Mutating a Nanobody Against Thioredoxin

The target is thioredoxin from Pseudomonadota.

Target sequence: MSEHIVNVTDASFEQDVLKADGPVLVDYWAEWCGPCKMIAPVLDEVARDYQGKLKVCKLNIDENQDTPPKYGVRGIPTLMLFKDGNVEATKVGALSKSQLAAFLDANI

Starting nanobody (both chains are numbered sequentially): EVQLVESGGGLVQTGDSLRLSCAASGSISVGGETAWFRQAPGKQRELVARVKSNGATEYADFAKVRFTISRDTAKQTVYLQMSSLRPEDTAVYYCAVDGIVAAYWGQGTQVTVSS

A model of the two together, with the target as the first chain:
Amino acid sequence: MSEHIVNVTDASFEQDVLKADGPVLVDYWAEWCGPCKMIAPVLDEVARDYQGKLKVCKLNIDENQDTPPKYGVRGIPTLMLFKDGNVEATKVGALSKSQLAAFLDANI
Amino acid sequence: EVQLVESGGGLVQTGDSLRLSCAASGSISVGGETAWFRQAPGKQRELVARVKSNGATEYADFAKVRFTISRDTAKQTVYLQMSSLRPEDTAVYYCAVDGIVAAYWGQGTQVTVSS
């Protein structure tokens, strides 16, 4: 687990994501998801590069089955940006670092 | 747009058979990893069966004898043949497909097995 990424659960989601100070990026993932594994190092880099500007969280959808349906998640990886407890932007699918940075910069 | 539609569920009796189908459309292929999962009321989602991209299959212990996963890449369809159904098989069954840039699953199909 990256020291810059917070694992969140159905139980911790409100406190760690919805009530967080500042923008939060949530990565919905699962162990069986090949594309999720492809973006894991990209997320590690972004979490380091955006330290202080963005909180990066991961939610395992197999272990946390209440939250993904609430936000309409039926594809992974899903990268969902929250600001002040609201969904600001969503992207489904693996991204390059430059694509993820562009997504974040357009929406932070 | 990627769509996965599960079908073939219903209410059946203990000992019956059902064949579930999962139709994939859009830019996704069932030639990669495909799987069936199920979620019973009050339980976490669990793997039922998986076909890896190399064609190898894996089954949960409860499914090894009674269930068969297969796929037809020409029809973009994944199947789960279920036999000797039991009340504990009651669940919503979901099809999942692992594509190149994302994995997806559908809305699920309800299977209810009465005693």

The structures and binding effects described here may be plausible, but all are computed and none is measured.

Mutant 1. Y104L, in the binder's CDR3, scores level with the starting design, which remains the incumbent. The tyrosine lies against the target's G75 and V92, whereas leucine only grazes R74 and G75. The ring's packing therefore seems dispensable.

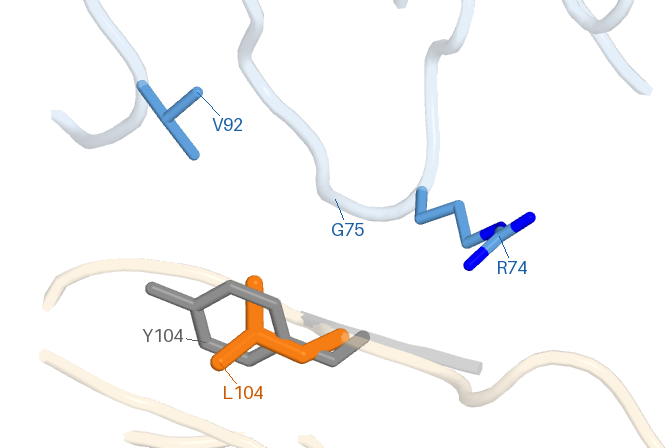
Y104L near target R74, G75 and V92, with the old side chain gray, the new one orange and the target's residues blue. Each close-up shows one of several predicted models, with close polar atoms joined by dashes; the text goes by what most predictions agree on, which may be fewer bonds.

Mutant 2. R50D in CDR2, together with A103D in CDR3, ranks far worse. R50 has no lasting contact, but A103 rests against target W32 and forms a backbone hydrogen bond with target I76. The mutant cannot be placed reliably on the target. A carboxylate in that nonpolar spot is a plausible cause, though the two mutations are not separated.

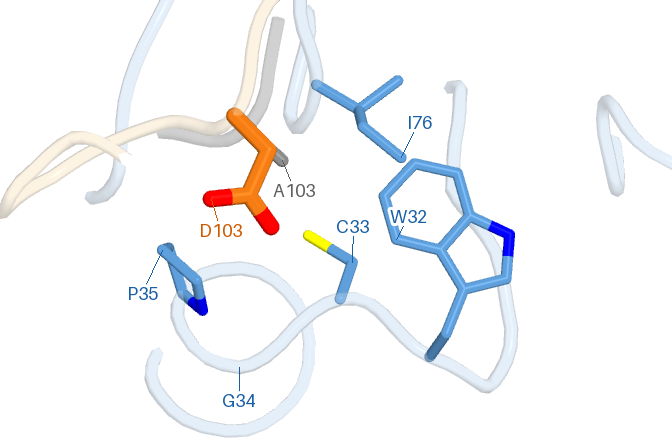
A103D beside target W32, C33, P35 and I76.

Mutant 3. The CDR3 pair A102E and A103F scores below the incumbent. A102 sits at the edge of contact with target P35, I76, P77, V92 and G93, a largely nonpolar group. With no trustworthy model of the new complex, we cannot tell whether charge at 102, bulk at 103 or both are responsible.

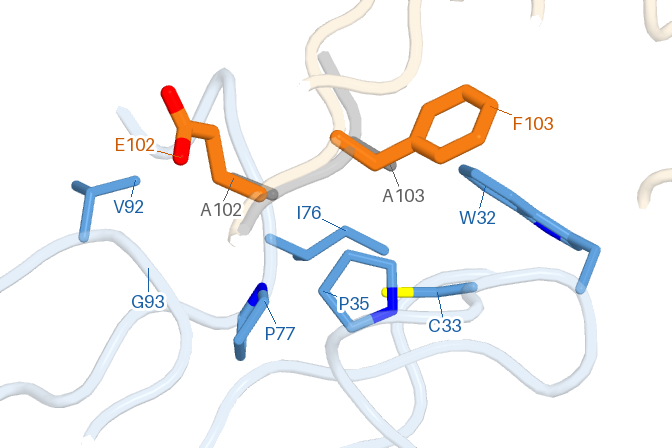
A102E and A103F among target W32, P35, I76, P77 and V92.

Mutant 4. A103S leaves the ranking essentially unchanged. Serine keeps both the W32 contact and the backbone bond to I76. Elsewhere, binder V101 gains packing with target G93, while binder R45 loses its packing with target Q65. A small, uncharged polar group appears tolerable at 103.

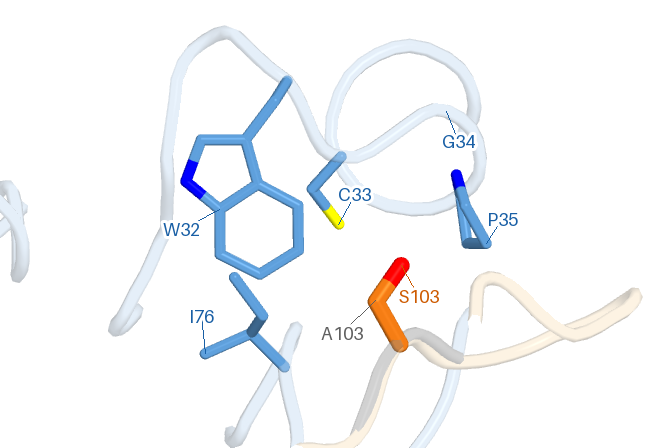
A103S next to target W32, P35 and I76.

Mutant 5. R50T is computed to be neutral. Neither arginine nor threonine engages the target consistently from this CDR2 position. Since the positive charge can go, suspicion for mutant 2 shifts toward A103D, although aspartate at 50 is untested alone.

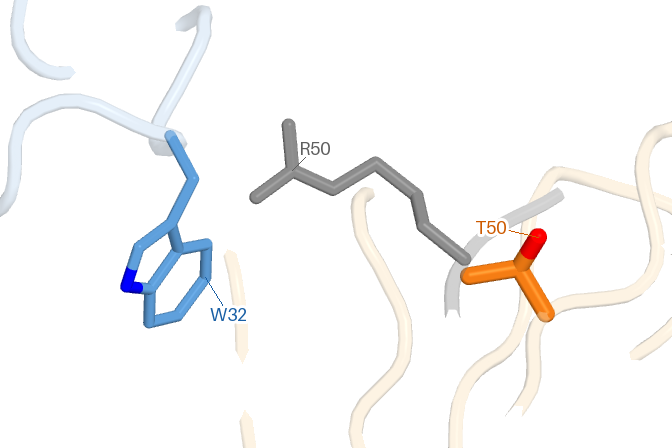
R50T with target W32.

Mutant 6. With I100V in CDR3, the design ranks about the same. Both side chains merely brush target P35 and M38, so removing one carbon presumably gives up little buried surface.

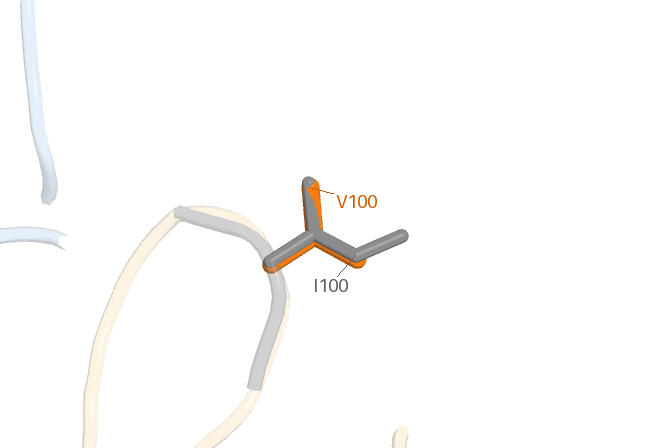
I100V, with no target residue close enough to draw.

Mutant 7. G99T and A103V, both in CDR3, together score above the incumbent and replace it. Position 99 loses a faint contact with target P35, while valine retains the W32 packing and I76 backbone bond. Binder R45 gives up its salt bridge to target D62 and its packing with Q65, and binder Y104 parts from target G75. These losses do not explain a gain; valine may simply cover the indole of W32 better than alanine.

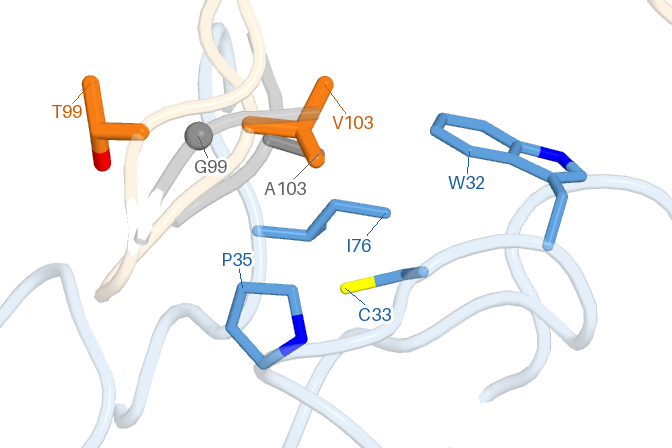
G99T and A103V with target W32, C33, P35 and I76.

Mutant 8. Reverting one mutation with V103A is computed to be unfavorable. Alanine has the same partners, W32 and the I76 backbone. Because T99 is still present, this comparison isolates a benefit from valine, perhaps through fuller packing or the preference of a beta-branched residue for an extended backbone.

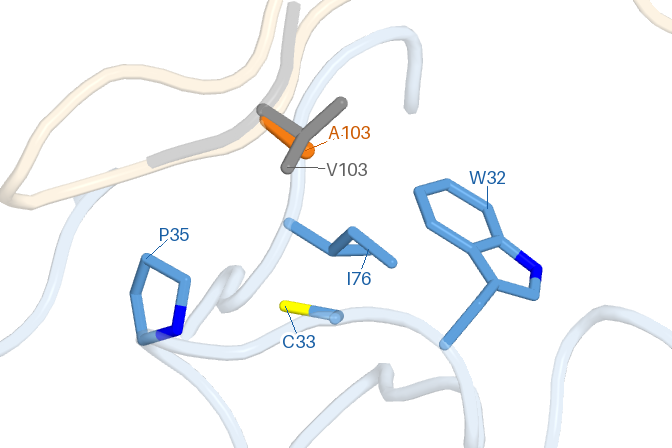
V103A beside target W32, C33, P35 and I76.

Mutant 9. T99S scores on a par with the incumbent, so T99 stays. Neither residue holds a contact with the target, and threonine's extra methyl group seems to matter little.

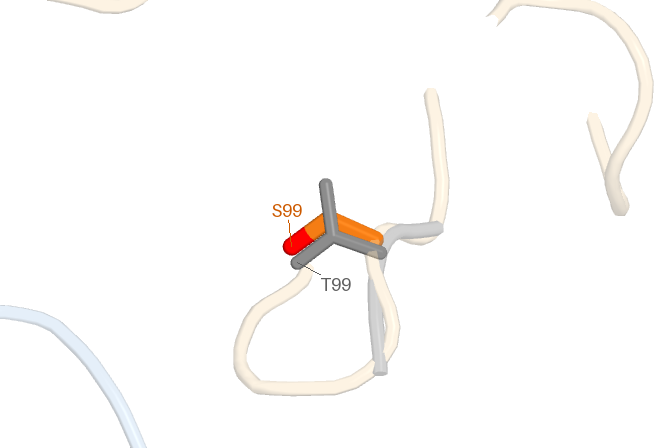
T99S, with no target residue near enough to show.

Mutant 10. V101W, in CDR3, ranks neither better nor worse. Valine and tryptophan both hydrogen bond to target A94, backbone to backbone. That bond needs no particular side chain, and the large ring finds no additional packing.

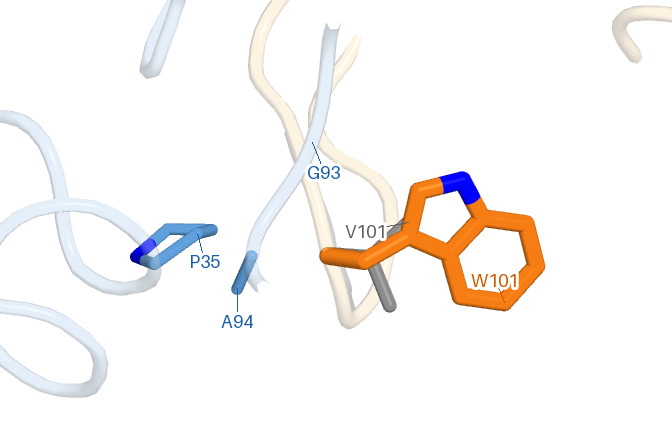
V101W near target P35, G93 and A94.

Mutant 11. A102E, now on its own, ranks worse. Alanine's light contacts with target P35, I76, P77, V92 and G93 give way to glutamate packing against G93, and binder Y104 regains target G75. The likely cost is placing a longer, charged side chain among residues that offer no countercharge. Added contacts need not mean a better design.

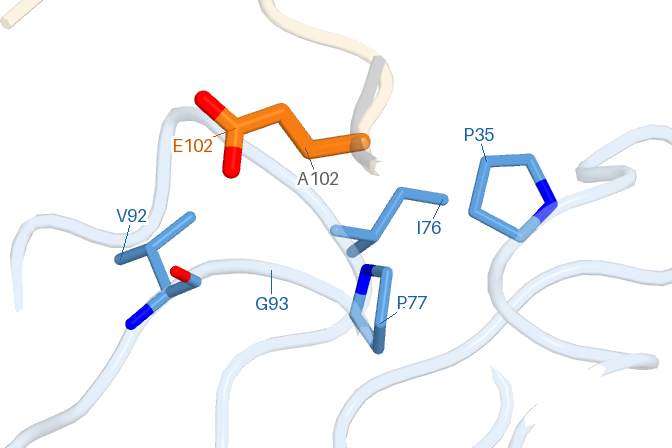
A102E among target P35, I76, P77, V92 and G93.

Mutant 12. For V101L, the computed effect is negligible. The backbone bond to target A94 persists. Three nonpolar side chains of different sizes now rank alike here, suggesting that the main chain does the work.

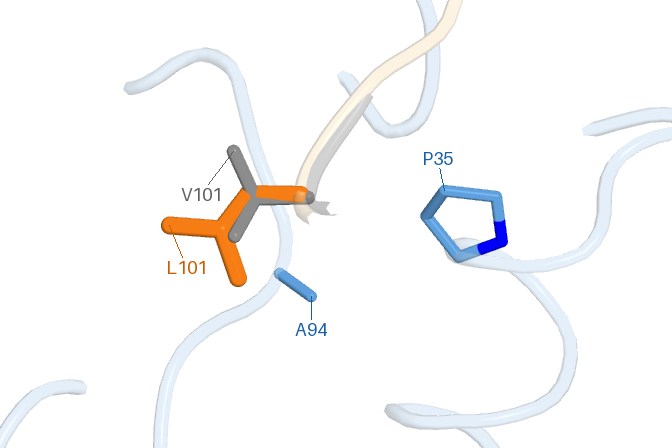
V101L near target P35 and A94.

Mutant 13. Combining T99V with V103M scores below the incumbent. Position 99 remains clear of the target. Methionine keeps the W32 contact and I76 bond and also reaches target C33 and P35, while binder Y104 again meets target G75. The contacts do not account for the decline. Methionine may be too long or flexible, but T99V could also contribute.

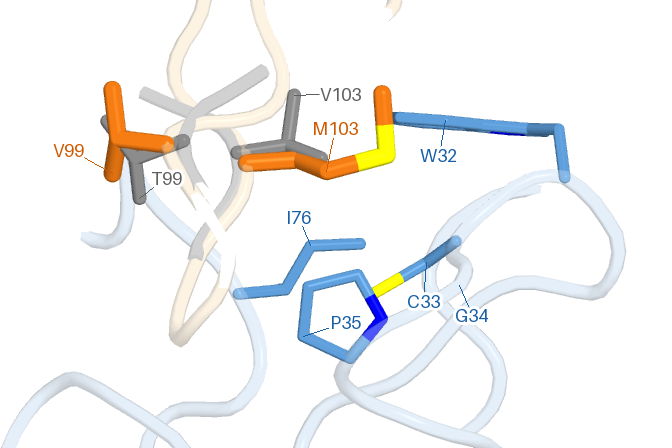
T99V and V103M with target W32, C33, P35 and I76.

Mutant 14. I100L makes no appreciable difference to the ranking. Leucine skims target P35 and M38 just as isoleucine and valine do, so this peripheral position seems indifferent to aliphatic shape.

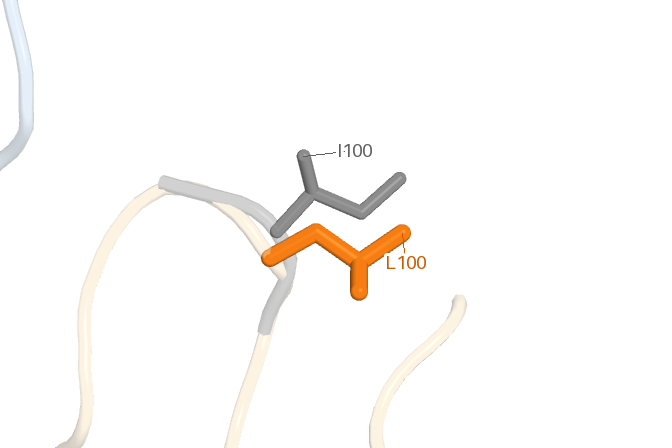
I100L, with no target residue within drawing range.

Mutant 15. A102D with V103A is computed to be strongly unfavorable. The incumbent sets A102 near the target's P35, I76 and P77 and V103 against W32, but the mutant yields no dependable binding geometry. V103A alone costs less, so aspartate probably adds a penalty, consistent with glutamate at 102.

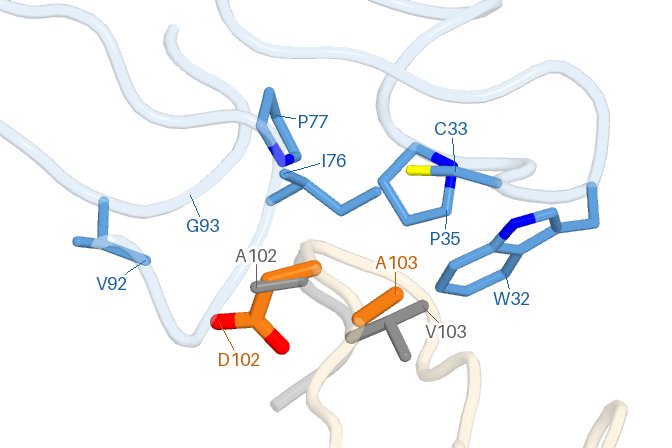
A102D and V103A amid target W32, P35, I76, P77 and V92.

Mutant 16. T34V, in the binder's CDR1, ranks better and becomes the incumbent. Neither residue makes a stable contact with the target, so the interface offers no direct explanation. Exchanging a hydroxyl for a methyl group might improve packing within the nanobody.

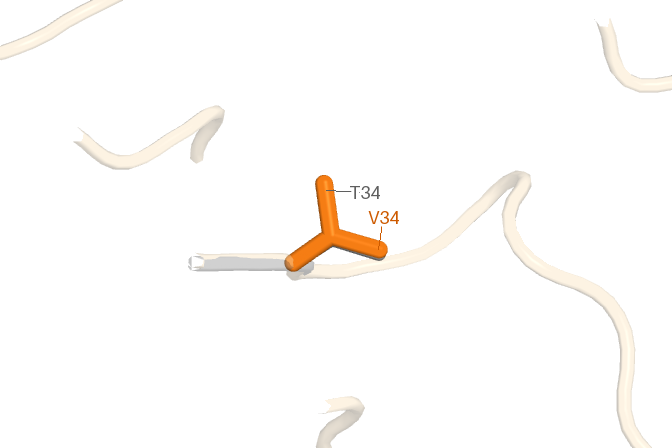
T34V, with no target residue close enough to appear.

Mutant 17. D98M, in CDR3, scores about even with the incumbent. Aspartate has a marginal contact with target P35, and methionine settles against nothing on the target. Removing the charge is apparently not enough to help.

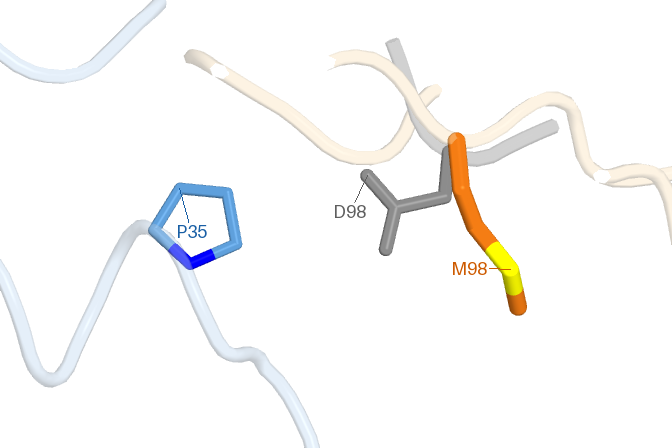
D98M near target P35.

Mutant 18. D98F is computed to be favorable and is carried forward. In place of aspartate's marginal contact with P35, phenylalanine lies against target W32. Since methionine brings no gain, the benefit probably comes from the aromatic ring meeting the indole, rather than from hydrophobicity alone.

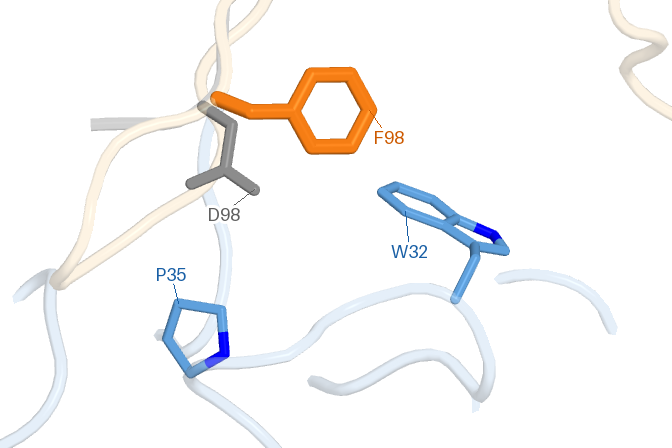
D98F with target W32 and P35.

Mutant 19. V103E scores far below the incumbent. Glutamate preserves the backbone bond to target I76 and now packs against that residue, but the W32 contact disappears. Losing this contact while bringing a charge into nonpolar surroundings plausibly explains the large drop.

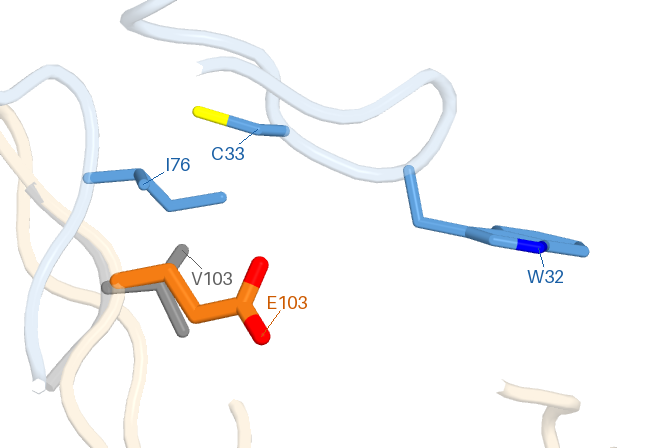
V103E beside target W32, C33 and I76.

The best design overall is mutant 18, which carries T34V, D98F, G99T and A103V. It ranks far better than the starting nanobody, and its interface is predicted with moderate confidence.

Final sequence: EVQLVESGGGLVQTGDSLRLSCAASGSISVGGEVAWFRQAPGKQRELVARVKSNGATEYADFAKVRFTISRDTAKQTVYLQMSSLRPEDTAVYYCAVFTIVAVYWGQGTQVTVSS

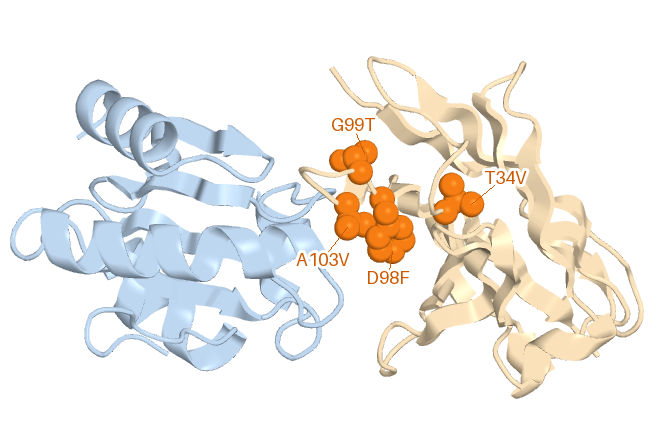
The final complex, with the target pale blue, the binder pale orange and the side chains that differ from the start as orange spheres.

What does this thioredoxin want from a binder? The predictions favor a nonpolar cover for target W32, supplied by an aromatic ring at binder position 98 and a compact valine at 103. They favor alanine over acidic residues at 102, and valine over threonine at 34, away from the interface.

Beneath these side chains, the modelled interface rests on backbone hydrogen bonds from binder V101, V103 and W105 to target A94, I76 and R74, respectively. The framework contributes too: W105 nestles against target I61 and V73 through I76, Q107 hydrogen bonds to R74, and Q39 and Q44 engage target Q65. These framework residues are never mutated, so their roles are inferred from the structure alone.

Binder positions 100, 101 and 104 accept the nonpolar alternatives tried, and 50 and 99 each accept a small polar one, all without gain. Above all, the predictions argue against negative charge at 102 or 103. They also caution against bulk at 103, although phenylalanine and methionine appear there only alongside a second mutation.